The target is the YcfA-like protein.

Target sequence: MPKFPVDAPKYKVIKSLEILGFRIVREKEHISMERINPDGTKTPLTMPNHPKIKSSTLRTICTQAGITRNDFLDAYEKA

Starting minibinder: SSEEERKRIIRTLARTLVVMALNIDKEDPNMSWDEIVREVASDYDFTKKETQELLELFHRLLREALQ

Co-folded model of the target and the binder:
């Protein structure tokens, strides 16, 4: 099973999430993003505004946002 | 329902914020986690009631994680 990256660069994480349909709402102490789902509901996503994002943080944001590991990793490779 | 969607959003954010707090994932060391949670609530246009619900759930889940 492929693993989440260790200490992923912030720019690559953001780009990965943008590929998955998220957009930045605010970027200050934290980064808030949002995706509008096909049924009109919204999925929020918040992450630390750090140069590198820990693998445990990536796992949590994907789990809470309903992003499968494979979908994230595929977007991450393209980012 | 709209109310159930809002509760799901609150749970999603609370769980993520707890992991950030446990990993000490904040940029400004002078900003409390309560302030960070309130700013997240503002980012998503939460009402005062929803903001309080997020704060309460965040603290409850954080306490449970620390046992």
């Amino acid at each position: 099973m492929p693993k989440f990256p260790v200490d992923a660069p912030k720019y690559k994480v953001i780009k990965s999430l943008e590929i998955l349909g998220f957009r930045i709402v605010r970027e200050k102490e934290h980064i808030s993003m949002e995706r509008i789902n096909p049924d009109g509901t919204k999925t929020p996503l918040t992450m630390p505004n750090h140069p590198k994002i820990k693998s445990s943080t990536l796992r949590t944001i994907c789990t809470q946002a309903g992003i499968t590991r494979n979908d994230f990793l595929d977007a991450y490779e393209k980012a | 329902s709209s109310e159930e969607e809002r509760k799901r959003i609150i749970r999603t954010l609370a769980r993520t914020l707890v992991v950030m707090a446990l990993n000490i994932d904040k940029e400004d060391p002078n900003m409390s986690w309560d302030e960070i949670v309130r700013e997240v609530a503002s980012d998503y246009d939460f009402t005062k009631k929803e903001t309080q619900e997020l704060l309460e759930l965040f603290h409850r889940l954080l306490r449970e994680a620390l046992q």

All structures and binding outcomes here were computed, not measured.

The first change, p.Ile24Val, shortened a binder loop residue that only grazed the target's His50. The predicted interaction was undisturbed, and the starting design remained the current lead. Valine made no stable target contact, suggesting that isoleucine's had mattered little.

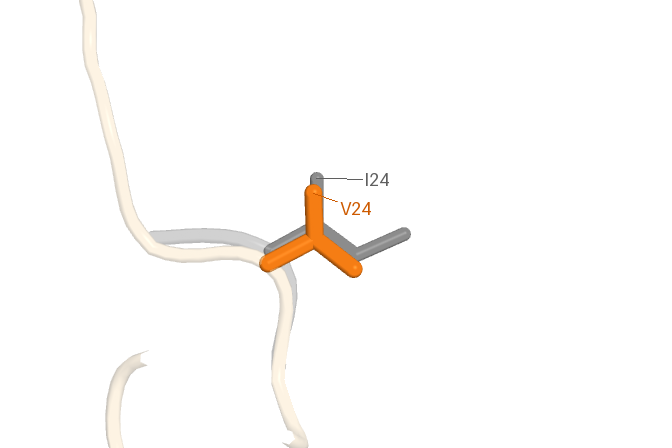
The p.Ile24Val site, old side chain gray and new orange, with no target residue (blue in close-ups) near enough to draw. Only one of the repeated predictions is pictured each time, with dashes for its possible hydrogen bonds; the description keeps to bonds found in a majority of the models.

Next, p.Ile24Gly removed that same side chain from beside the target's His50. Binding-wise, this variant was predicted to be greatly improved, and it became the current lead. Glycine also only brushed His50, but the binder's Asn23 gained a hydrogen bond to target Thr57. Glycine may have allowed a backbone turn that the branched isoleucine and valine both resisted.

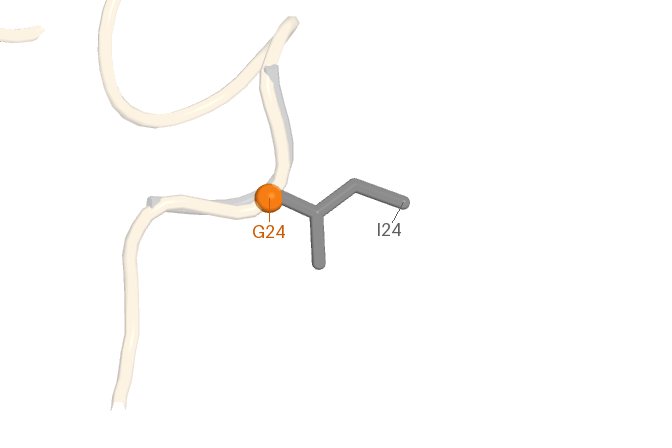
The p.Ile24Gly site, with no target residue within drawing range.

In the same loop, p.Lys26Pro replaced a lysine that lightly touched target Glu29 and His50. With this change, modelled engagement was impaired. Proline rested against Glu29, but binder Leu13, Thr16 and Leu17 all lost their packing on target Thr46. A stiffer loop perhaps shifted the first helix.

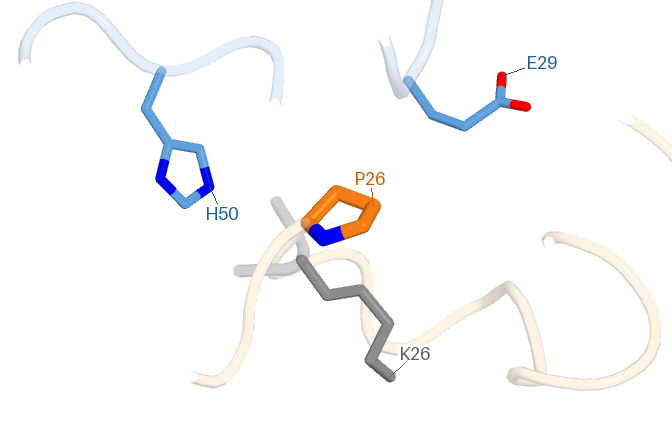
The p.Lys26Pro change beside target Glu29 and His50.

In the first helix, p.Arg11Pro replaced an arginine that scarcely reached target Gln64. What it produced was essentially unaltered predicted binding, so it was not kept. Proline still skimmed Gln64, while binder Arg15 gained a hydrogen bond there and binder Leu13 lost contact with target Thr46. Proline usually strains helices, and the contacts did not clearly explain this tolerance.

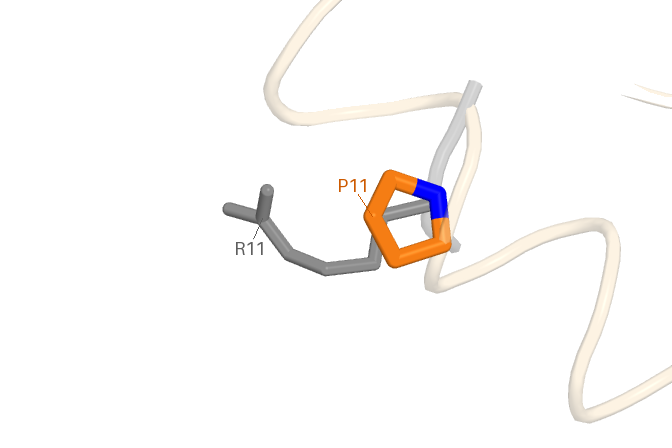
The p.Arg11Pro site, with no target residue close enough to show.

One variant paired p.Asp28Leu in the loop with p.Tyr44Pro in the second helix. Asp28's backbone had hydrogen-bonded to target Glu29, while Tyr44 had lain against target Ser32, Met33 and Pro44 and bonded to the backbone of Met33 and Leu45. Under these changes, predicted affinity moved sharply downward. No reliable bound arrangement emerged. Losing the well-connected tyrosine was a plausible cause, although neither change was tested alone.

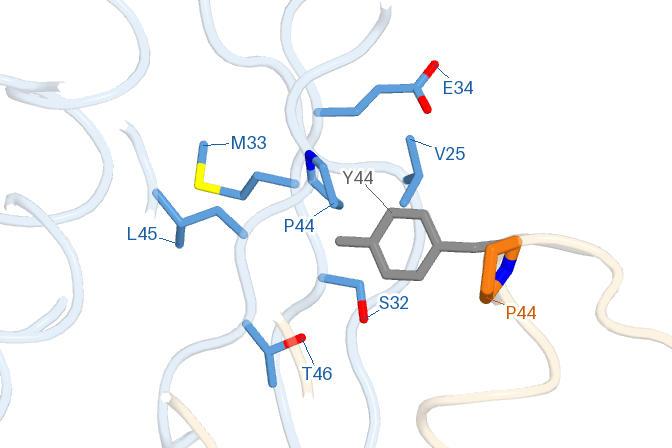
The p.Tyr44Pro change amid target residues including Ser32, Met33, Pro44 and Leu45.

The loop change p.Glu27Tyr replaced a glutamate that touched and hydrogen-bonded to target His50, with its backbone bonded to target Glu29. Upon this change, the complex was predicted to form less readily. Tyrosine kept the backbone bond and leaned on Glu29, but neither it nor binder Asp25 now bonded to His50, which probably outweighed the new packing in this loop.

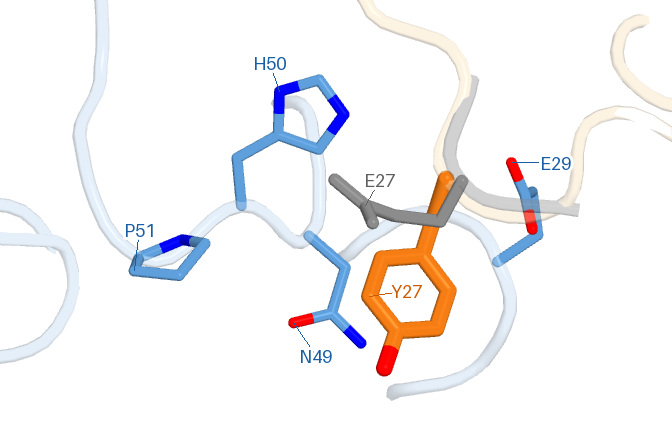
The p.Glu27Tyr change with target Glu29, Asn49, His50 and Pro51.

In the first helix, p.Leu13Tyr enlarged a residue seated on target Pro44 and Thr46. Due to this change, the predicted interaction was severely undermined. The binder could not be placed with confidence, possibly because a site that fitted leucine had no room for a hydroxyl-bearing ring.

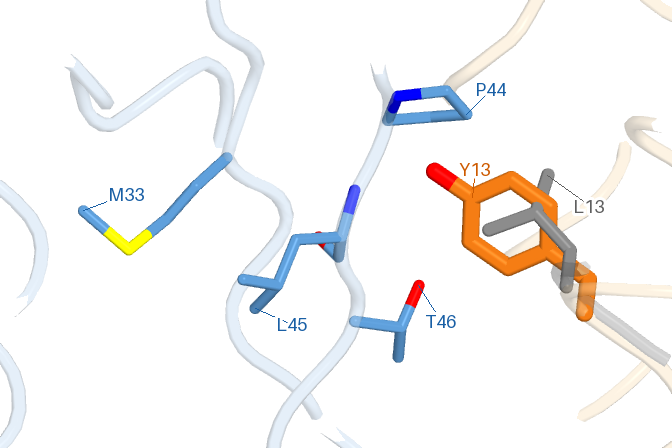
The p.Leu13Tyr change facing target Met33, Pro44, Leu45 and Thr46.

Near that helix's start, p.Glu5Tyr replaced a glutamate that lay against target Thr41 and hydrogen-bonded to the backbone of Lys42. In predicted binding, the variant was improved, and it became the current lead, retaining Gly24. Tyrosine made the same contacts, so any explanation was tentative, but its ring may have covered Thr41 better.

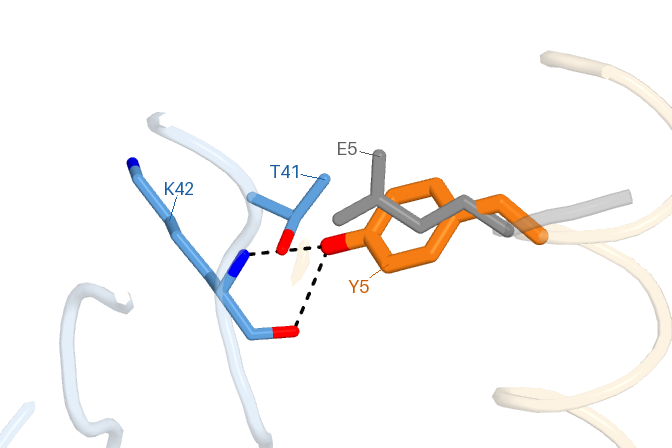
The p.Glu5Tyr change next to target Thr41 and Lys42.

At the helix's other end, p.Asn23Asp altered a residue that hydrogen-bonded to target Ser56 and Thr57 and met Lys54 through packing and a backbone bond. When the binder took on this change, its expected engagement was greatly impaired. Aspartate held Lys54 but lost both other bonds, and binder Leu13, Thr16 and Leu17 came off target Thr46. The two hydroxyls probably needed asparagine's amide, which can donate hydrogen bonds as well as accept them.

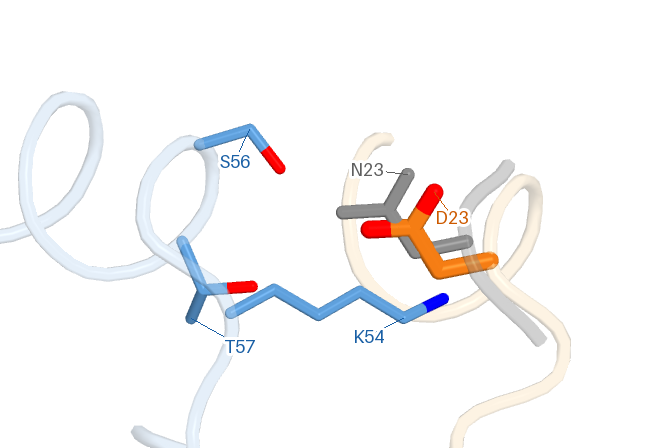
The p.Asn23Asp change alongside target Lys54, Ser56 and Thr57.

Two first-helix changes came together in p.Tyr5Asp, at the contact with target Thr41 and Lys42, and p.Leu17Met, at the contact with target Thr46. What they produced was weaker predicted binding. Aspartate lost the Lys42 bond and hardly reached Thr41, methionine only skimmed Thr46, and contacts around target His30 were reshuffled. Looser packing at either position could have been responsible.

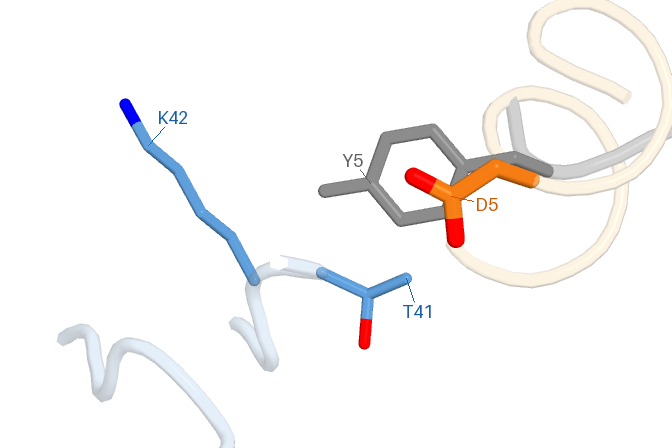
The p.Tyr5Asp change near target Thr41 and Lys42.

Another variant combined p.Arg15Ala, where the first helix rested on target Gln64, with p.Lys26Gly, where the loop backbone bonded to target His50. Under this pair, computed affinity fell steeply. Both contacts survived, and Gly26 added a backbone bond to target His30, but binder Glu27 and Asp28 lost theirs to target Glu29. The loop may have become too flexible, though the missing arginine could also have mattered.

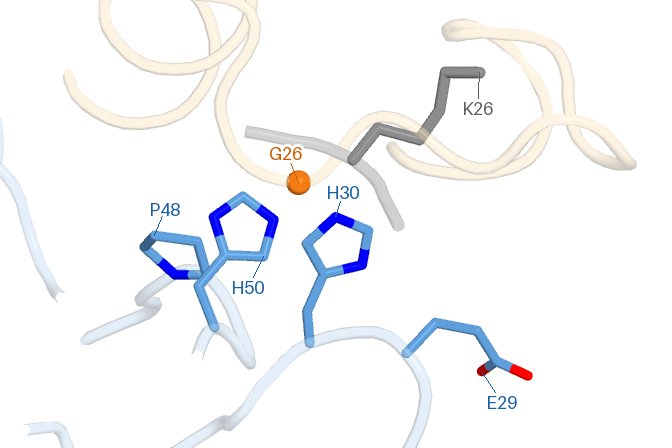
The p.Lys26Gly change with target Glu29, His30, Pro48 and His50.

The change p.Arg15Trp revisited the contact with target Gln64, together with p.Val40Thr, where the second helix pressed on target His30. Upon these changes, the modelled complex formed less readily. Tryptophan stayed on Gln64, but threonine left His30 and only grazed target Thr46. Binder Ile36 gained contact with His30, while Glu39 and Asp43 lost their hydrogen bonds to it. That disturbance may have been costly, but the two changes could not be separated.

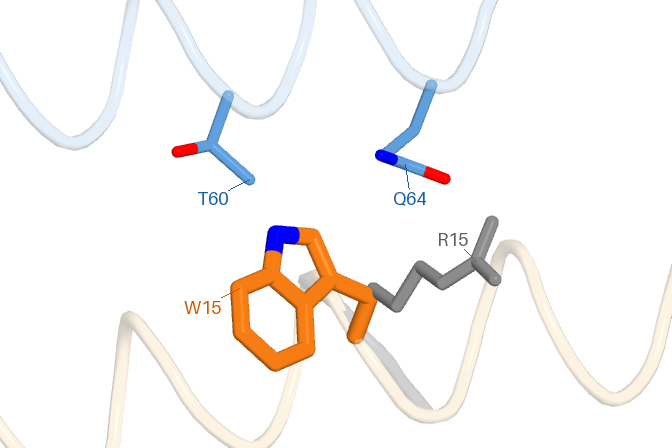
The p.Arg15Trp change beside target Thr60 and Gln64.

In the first helix, p.Met20Gln put a polar amide where methionine had nestled against target Met47 and Pro48. Due to this change, the computed interaction was undermined. Glutamine kept Pro48 and bonded to target His30 and the Thr46 backbone, but lost Met47. The new bonds probably did not repay the cost of burying a polar group in place of a hydrophobic one.

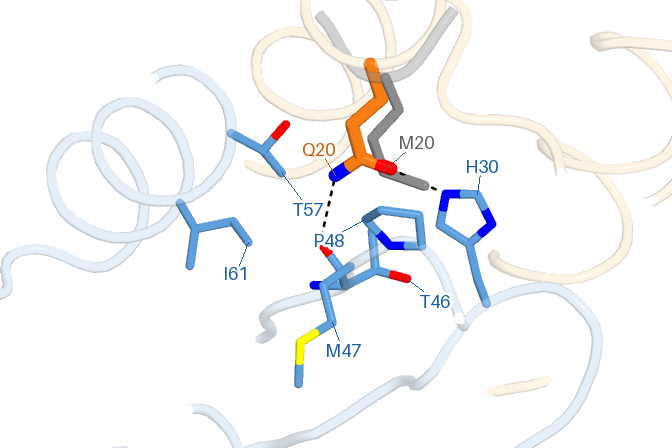
The p.Met20Gln change among target residues including His30, Thr46, Met47 and Pro48.

On its own, p.Leu15's counterpart change, p.Arg15Leu, replaced the arginine lying against target Gln64. Binding-wise, the variant was predicted to be impaired. Leucine still touched Gln64, while binder Asn23 lost its backbone bond to target Lys54. Packing alone was apparently insufficient here, and a long polar side chain may have suited the glutamine better.

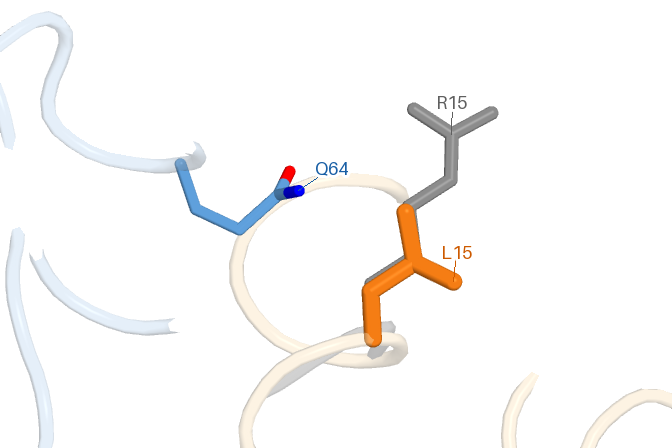
The p.Arg15Leu change next to target Gln64.

In the loop, p.Asp25Glu was paired with p.Glu27Tyr. Asp25 had touched target Pro48 and His50, with a salt bridge to Lys54 and a hydrogen bond to Thr57, while Glu27 had engaged target Glu29 and His50. When the binder took on both, its predicted engagement was enhanced, and this became the current lead. Glu25 gave up the salt bridge but kept the other contacts and added packing on Thr57. Tyr27 lay against target Glu29 and Asn49, and binder Glu39 traded target His30 for a salt bridge to Arg26. Since tyrosine alone had been unfavorable, the longer acid may have helped the loop accommodate it.

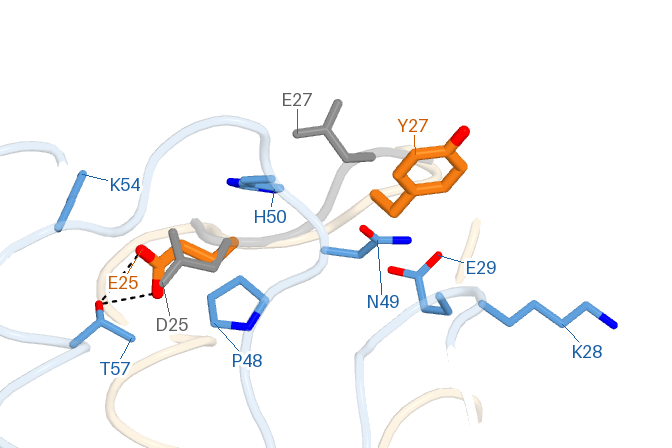
The p.Asp25Glu and p.Glu27Tyr changes with target residues including Glu29, Pro48, Asn49, His50, Lys54 and Thr57.

With Tyr27 retained, p.Glu25Asp shortened the loop residue touching target Pro48, His50 and Thr57. What it produced was much weaker predicted binding. Aspartate regained the salt bridge to target Lys54 and still bonded to Thr57, but no longer packed against it. In this loop, reach apparently mattered more than the charge pair.

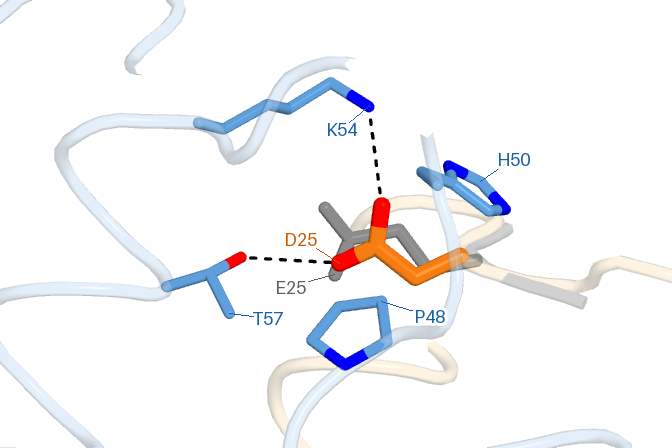
The p.Glu25Asp change beside target Pro48, His50, Lys54 and Thr57.

The best design carried p.Glu5Tyr, p.Ile24Gly, p.Asp25Glu and p.Glu27Tyr. Its interface was confidently modelled, and it was predicted to bind far better than the start.

Final sequence: SSEEYRKRIIRTLARTLVVMALNGEKYDPNMSWDEIVREVASDYDFTKKETQELLELFHRLLREALQ

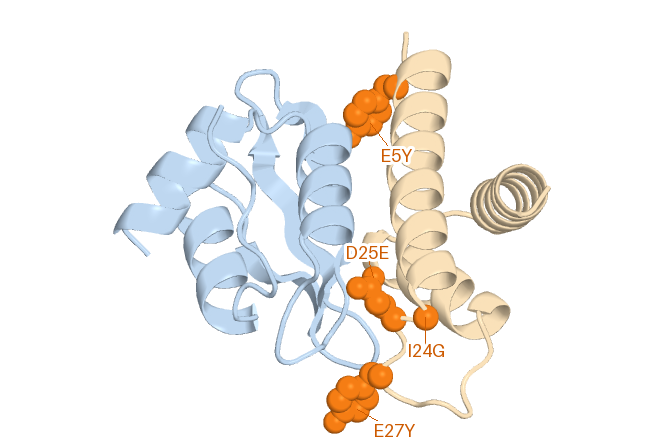
The whole final complex, target pale blue and binder pale orange, with side chains that differ from the start as orange spheres.

Along the binder's first helix, the predictions favored tyrosine at 5 against target Thr41, leucine at 13 against Pro44 and Thr46, arginine at 15 beside Gln64, hydrophobic methionine at 20 on Met47 and Pro48, and asparagine's amide at 23 for Ser56 and Thr57. In the loop, they favored glycine at 24 and glutamate at 25 paired with tyrosine at 27. On the second helix, the best design kept Val40 on target His30, Asp43 paired with target Arg26, and Tyr44 bonded to the target's strand backbone, though none was changed alone. The predictions argued against a bulky ring at binder position 13, a polar amide at 20, an acid at 23, proline at 26, and tyrosine at 27 with the shorter aspartate at 25.